Side-chain changes in a nanobody designed against Nocardia acyl-CoA-binding protein

A helical glutamate, held by both backbone and side-chain hydrogen bonds from the starting binder, is the most distinctive residue of this site on the acyl-CoA-binding protein of Nocardia. Beside it lies a hydrophobic patch of valine and leucines. The binder is a 119-residue nanobody. All structures and binding effects described here come from computation, and none from measurement.

Target sequence: MTDSQDAFEAAHADVRGLTPPPSQGVALQLYAYFQQAVVGDNTTEPPADDDSDARAKWNLWAGMKGMSRQEARSEYIALVENLKRLAGR

Starting binder: QVQLVESGGGLVQAGGTLKLSCAASGSILFFYNMAWYRQAPGKQRELVASISISGRTSYADSVKGRFTISKDNAENTLYLRMNSLKPEDTAVYYCKATRRLAGDDYDYWGQGTQVTVSS

The two are predicted to dock like this:
Amino acid sequence: MTDSQDAFEAAHADVRGLTPPPSQGVALQLYAYFQQAVVGDNTTEPPADDDSDARAKWNLWAGMKGMSRQEARSEYIALVENLKRLAGR
Amino acid sequence: QVQLVESGGGLVQAGGTLKLSCAASGSILFFYNMAWYRQAPGKQRELVASISISGRTSYADSVKGRFTISKDNAENTLYLRMNSLKPEDTAVYYCKATRRLAGDDYDYWGQGTQVTVSS
Repeated sequence: MTDSQDAFEAAHADVRGLTPPPSQGVALQLYAYFQQAVVGDNTTEPPADDDSDARAKWNLWAGMKGMSRQEARSEYIALVENLKRLAGR
Repeated sequence: QVQLVESGGGLVQAGGTLKLSCAASGSILFFYNMAWYRQAPGKQRELVASISISGRTSYADSVKGRFTISKDNAENTLYLRMNSLKPEDTAVYYCKATRRLAGDDYDYWGQGTQVTVSS
């Protein structure tokens, strides 16, 4: 397990305890970076057109095609750190 | 409401240097990927440089080694330092903020700043 994987797992745990929780837009970003970090490129079937929330999640993850798992971990970690910094003020 | 305002453009001789700034409202640089685009007369708007939330940068081949993108999250400001300017760099330069979502619903653009490079 690399240092970036340890930091990624810590960030994932930390985000669950944030008050207030992330906004919807930031939550979508966290979801997509997490999926890209853990799974890699989205190769799943798109959800039904009438499920706009599932479609937004799917589209954002799909838009990260080609981003490496290590890069996705770094973006996820940075986003969580930014949330923690703003909450700590 | 996200607002992006570019500055630092102007007229410069070939071989010269300019530094562009993009002032952002709120804490936008904490949560958005940032980029500089440019549009020359009669051409499509093209990506020049980008910087991710974590600070990872990317450059168009035409500007690599000459341009440097950077940001200051605390000052909510994005920068583009342009060295060794060429007449071909003449364009309106735009600041963009995005969350890497498909479509324009999550993208914000500034009004642009003119850069003119004389031979």

Residues are numbered sequentially along each chain, not by an antibody scheme. In the starting design, the binder's CDR1 loop covers the patch formed by target V26, L79, L83 and L86. CDR2 meets the glutamate, target E75, and nearby E71, while CDR3 reaches target G25 and Q29. Every change is made in the binder, and each variant is compared with its parent, the best design up to that point.

The S54->F/R56->K variant alters CDR2, where S54 packs against and hydrogen-bonds to target E75, and R56 forms a salt bridge with target E71. Computed binding goes down sharply, and the variant has no reliable placement on the target. Lysine keeps the positive charge, so crowding of E75 by the phenyl ring is a plausible cause, although the changes are not separated.

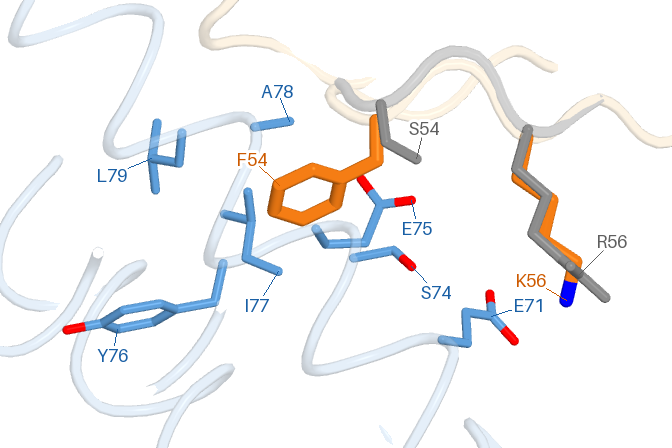
S54->F/R56->K on the parent's pose near target E71 and E75, with old side chains gray, new ones orange and target residues blue. The close-ups each come from a single predicted structure, whose polar contacts are dashed; the description keeps to bonds found in a majority of the models.

S52->A/S54->E replaces the CDR2 serines that hydrogen-bond to target E75. This variant is expected to be a much weaker binder. Its position on the target is uncertain, but removing the hydroxyls and setting a carboxylate beside E75 probably trades attraction for repulsion.

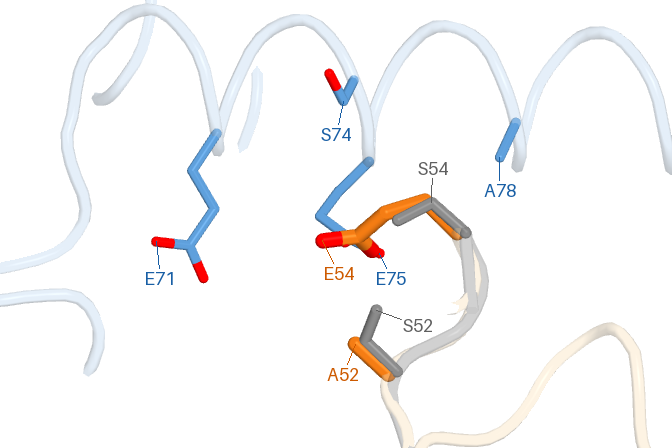
S52->A/S54->E on the parent's pose, with target E71, S74 and E75.

In CDR1, S27->L/F31->Y changes a serine resting on target L86 and the phenylalanine that sits among target V26, L79, L83 and L86. The modelled interaction gets far weaker, leaving no dependable bound structure. A tyrosine hydroxyl may be costly to bury in so nonpolar a patch, though the leucine could also contribute.

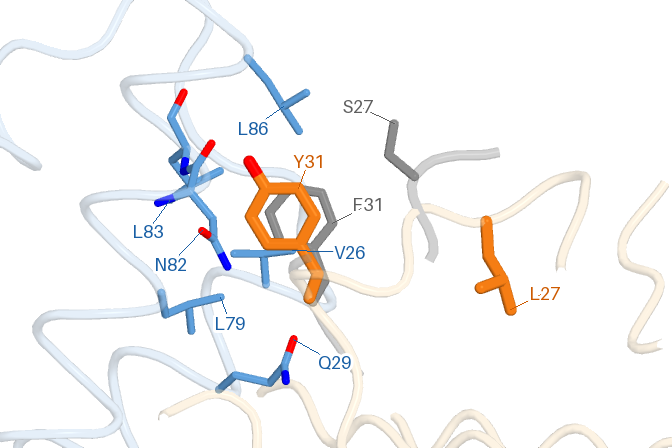
S27->L/F31->Y on the parent's pose, with target V26, L79, L83 and L86.

I28->V/R99->K pairs a CDR1 residue that has no lasting target contact with a CDR3 arginine lying against target G25 and Q29. Computed binding goes up, and this variant becomes the parent. K99 packs against target Q29 and hydrogen-bonds to it, while V28 stays out of steady contact. The lysine amine may be well placed for this glutamine, but an indirect effect of valine on CDR1 is also possible.

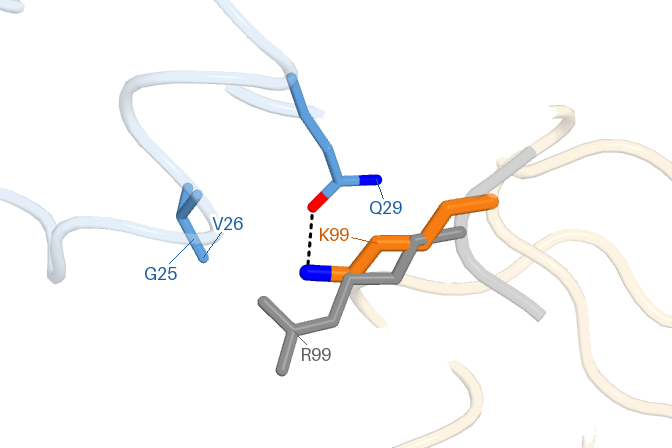
R99->K beside target G25, V26 and Q29.

N33->R/L101->I involves binder N33 in CDR1, which only grazes target Y33 and E75, and L101 in CDR3, which leans on target L60. The variant ranks far worse and cannot be placed with confidence. Arginine may be too large here despite the nearby acid, or the branching of isoleucine may disturb CDR3.

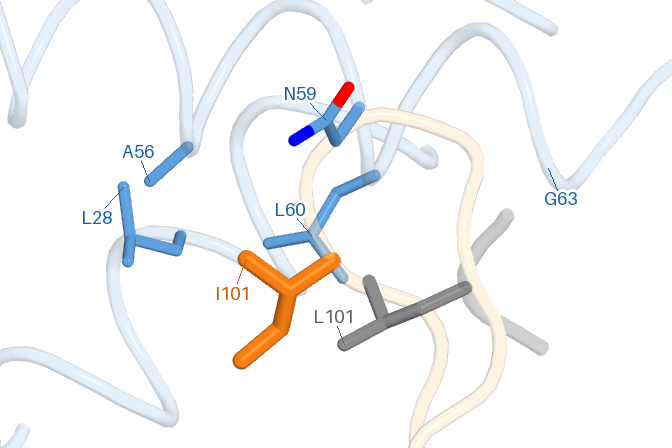
L101->I on the parent's pose, near target N59, L60 and G63.

S27->L/S54->F puts hydrophobic residues in place of the serines that contact target L86 and E75, respectively. The pair is predicted to diminish binding greatly, and no clear binding mode emerges. Each change has already appeared in a much weaker variant, which casts suspicion on both without isolating either.

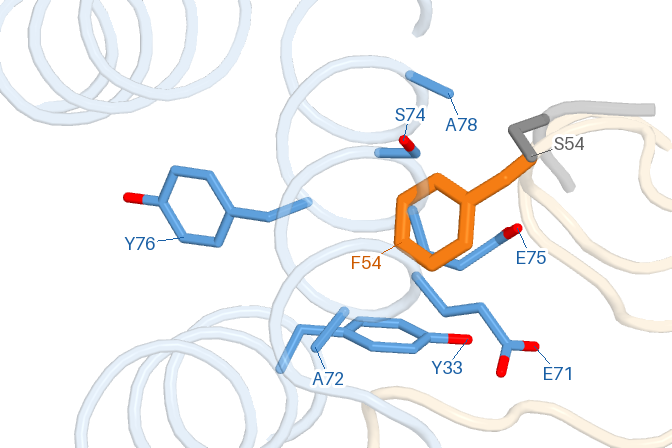
S54->F on the parent's pose, near target S74, E75 and A78.

S27->I/F30->Q changes the serine beside target L86 together with F30, which lies across target N82, R85 and L86 and hydrogen-bonds to N82 through its backbone. Computed binding falls steeply, with no trustworthy geometry for the complex. Glutamine could keep the backbone bond, so lost nonpolar packing or added bulk at position 27 seems the likelier cause.

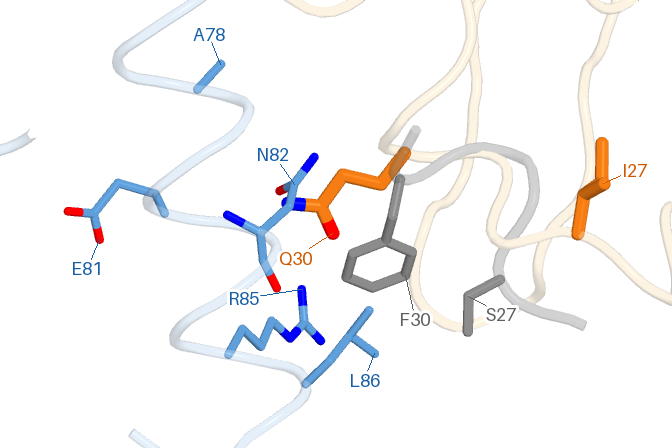
S27->I/F30->Q on the parent's pose, with target N82, R85 and L86.

With S27->F/S54->Q, the serine at target L86 becomes aromatic and the one at target E75 becomes a long amide. A far weaker binder is expected, and its contacts cannot be assigned. Glutamine can donate hydrogen bonds, so the difficulty may be size at one or both positions.

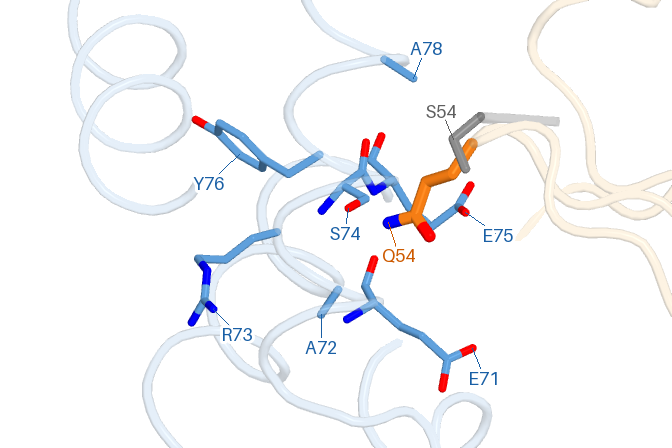
S54->Q on the parent's pose, near target E71, S74 and E75.

In CDR3, K99->H/A102->R replaces the lysine bonded to target Q29 and an alanine that brushes target N59 and G63. The modelled interaction gets much weaker. H99 still packs against Q29 but loses the hydrogen bond, and R102 makes only glancing contact with N59. The shorter histidine may not reach its partner, and the arginine appears to add bulk and charge for little return.

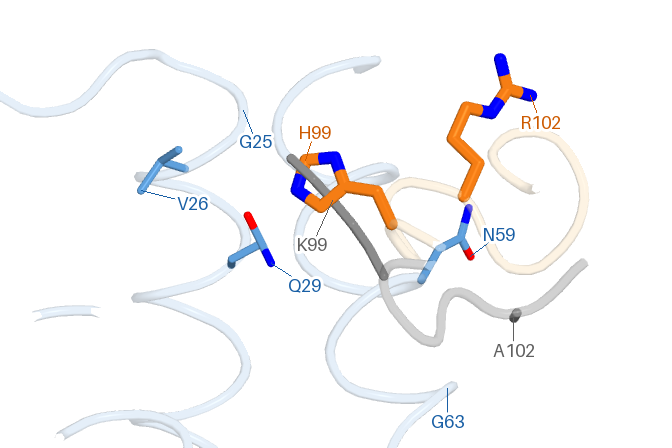
K99->H/A102->R with target Q29, N59 and G63.

S27->N/K99->R alters the serine against target L86 and returns the lysine at target Q29 to arginine. Computed binding is essentially unchanged, and the parent is kept. N27 holds the L86 contact, while R99 packs against Q29 without the hydrogen bond. Unless asparagine compensates, that bond seems worth little alone, so it may not explain the earlier results with lysine and histidine.

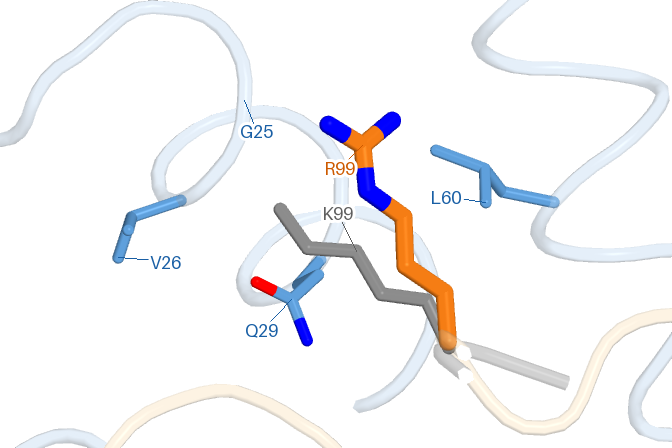
K99->R beside target G25, V26 and Q29.

F30->Y/S54->K adds a hydroxyl to the ring lying on target N82, R85 and L86, and replaces the serine bonded to target E75. This variant ranks much worse, with no credible bound arrangement. Lysine complements the charge of E75 but may be too long for this close approach; the tyrosine may also be unfavorable.

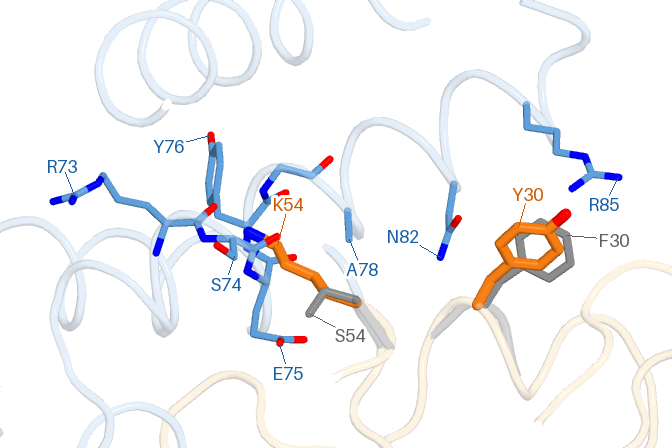
F30->Y/S54->K on the parent's pose, with target E75, N82 and R85.

R100->S/D104->S removes opposite charges from CDR3, where R100 skims target L60 and G63 and D104 makes no persistent contact. The pair is predicted to boost binding and is carried into the new parent. The serines engage the target as little as their predecessors, and binder S27 loses its packing against target L86. The contacts do not explain the gain.

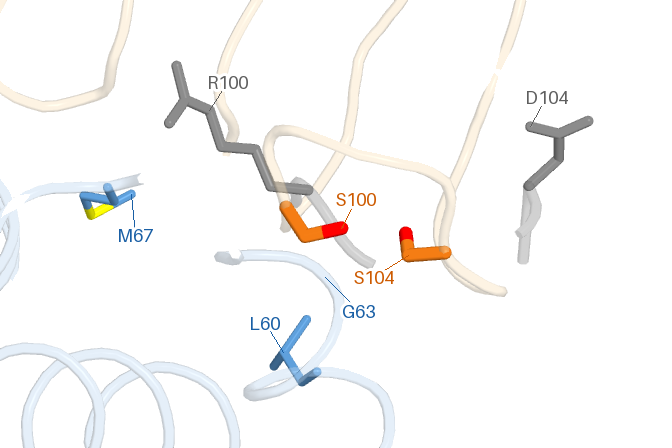
R100->S/D104->S with target L60, G63 and M67.

F30->Y/S54->T makes conservative changes to the ring on target N82, R85 and L86 and to the serine at target E75. Computed binding drops a long way, and the bound geometry is uncertain. Threonine keeps a hydroxyl, so its extra methyl may crowd E75, or the tyrosine, present in a second much weaker variant, may be responsible.

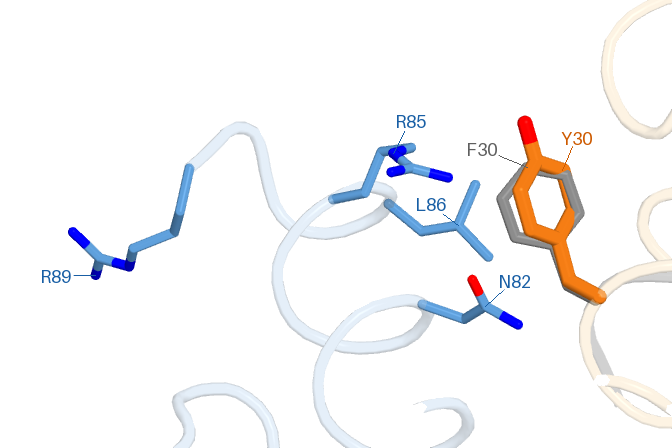
F30->Y beside target N82, R85 and L86.

I53->T/D105->F changes a CDR2 isoleucine that, in this parent, nestles against target Y33, A78 and L79, along with a CDR3 aspartate in faint contact with target N59. The result is expected to be a much weaker binder, without a well-defined pose. The smaller, polar threonine probably gives up hydrophobic packing, though an exposed phenylalanine could also unsettle CDR3.

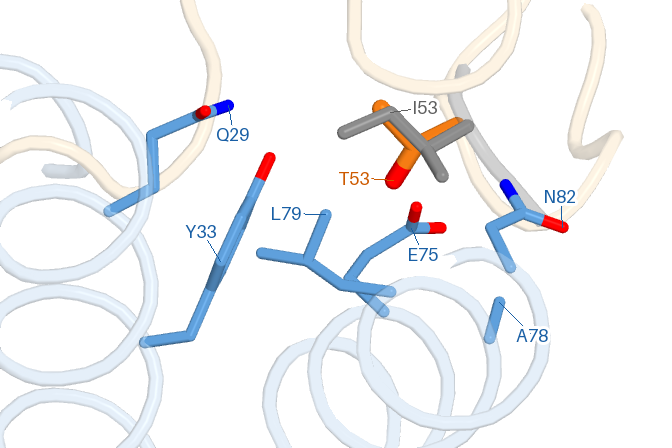
I53->T on the parent's pose, near target Y33, A78 and L79.

Y32->P/S58->N affects residues in CDR1 and CDR2, neither in steady contact with the target. The modelled interaction becomes far weaker, and the binder finds no reliable position. Direct contacts offer no explanation. Proline restricts the backbone and might distort the loop that presents the neighboring F31.

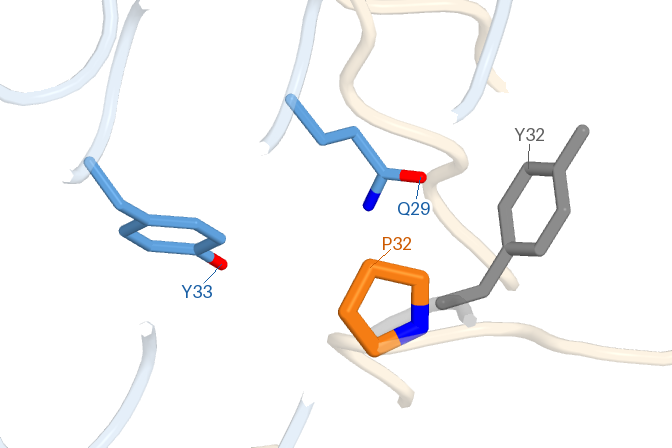
Y32->P on the parent's pose, near target Q29 and Y33.

S52->I/L101->Q replaces a serine hydrogen-bonded to target E75 and a leucine that now rests against target M67. The variant ranks far below the parent, and its interface is unresolved. Both changes plausibly mismatch their surroundings, since an isoleucine side chain cannot bond to the carboxylate and glutamine is a more polar partner for methionine.

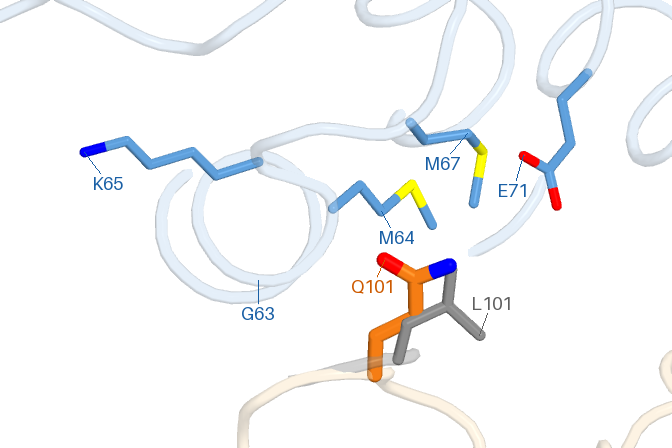
L101->Q beside target G63, M64 and M67.

F30->L/S54->A shrinks both the side chain spanning target N82, R85 and L86 and the one hydrogen-bonded to target E75. This variant is expected to be a stronger binder and becomes the parent. L30 packs only against N82 and A54 against E75, each keeping its backbone hydrogen bond. Binder R56 gains a salt bridge with E75, while I53 loses contact with target Y33 and K99 loses a bond it had been making to the backbone of target G25. Removing the serine hydroxyl may free E75 to pair with the arginine, but the gain cannot be assigned to either change alone.

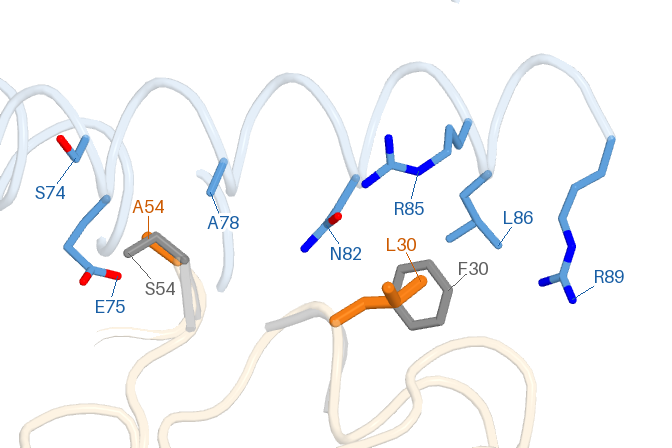
F30->L/S54->A with target E75, N82, R85 and L86.

I53->Y/G103->A enlarges the isoleucine on target A78 and L79 and a CDR3 glycine with no regular target contact. The changes are predicted to diminish binding severely, and no convincing complex results. Tyrosine may push the CDR2 backbone away from target E75, or alanine may restrict a turn that glycine allows.

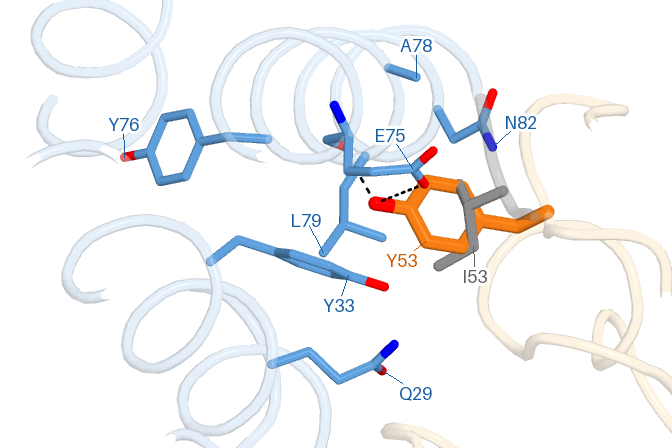
I53->Y beside target Y33, E75, A78 and L79.

L30->K/S52->E introduces charges at the leucine against target N82 and the serine bonded to target E75. Computed binding goes down heavily, and the new contacts cannot be specified. Repulsion is a reasonable inference at both sites, with the glutamate facing E75 and the lysine near target R85.

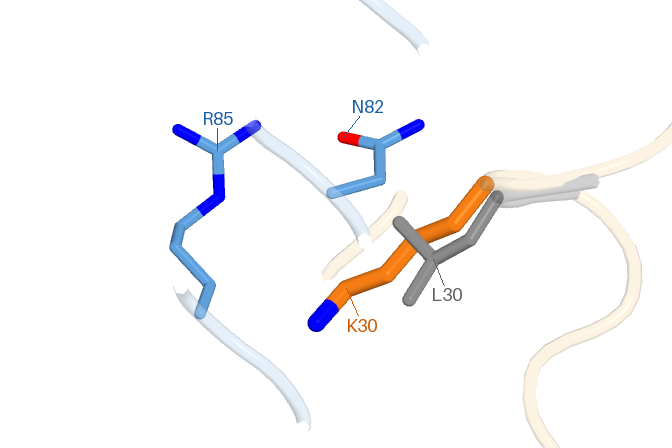
L30->K on the parent's pose, near target N82 and R85.

The best design overall is the F30->L/S54->A variant, which carries I28->V/F30->L/S54->A/R99->K/R100->S/D104->S relative to the start. It is expected to be a far stronger binder than the starting design, and its interface is predicted with confidence.

Final binder: QVQLVESGGGLVQAGGTLKLSCAASGSVLLFYNMAWYRQAPGKQRELVASISIAGRTSYADSVKGRFTISKDNAENTLYLRMNSLKPEDTAVYYCKATKSLAGSDYDYWGQGTQVTVSS

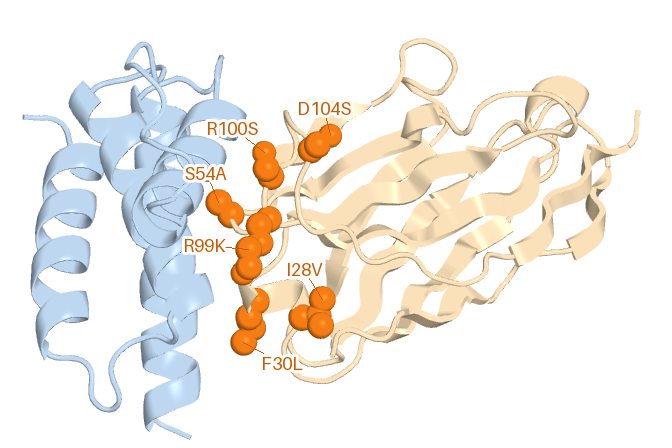
The final complex, with the target pale blue, the binder pale orange and side chains that differ from the start as orange spheres.

The predictions favor a binder that surrounds target E75 with compact residues and backbone hydrogen bonds. In CDR2 this means a serine hydroxyl at 52, an isoleucine at 53 to pack against target A78 and L79, and alanine or serine at 54. Arginine at 56 supplies the countercharge while lying against target E71. In CDR1, the favored arrangement has phenylalanine at 31 in the target's V26, L79, L83 and L86 patch, its backbone bonded to target Q29, and a nonpolar leucine or phenylalanine at 30 against target N82. In CDR3, lysine or arginine at 99 suits target Q29, and serines at 100 and 104 are favored as a pair despite making little contact.

The predictions disfavor anything larger than serine at binder position 54, acidic residues facing target E75, loss of the hydroxyl at 52, and polar groups at 30, 31 or 53. Bulky hydrophobic residues at 27, proline at 32, histidine at 99 and replacements of L101 also occur only in variants with much weaker computed binding. Because every variant carries two changes, these preferences are inferences, firmest where a pattern recurs, as it does for a small side chain at 54.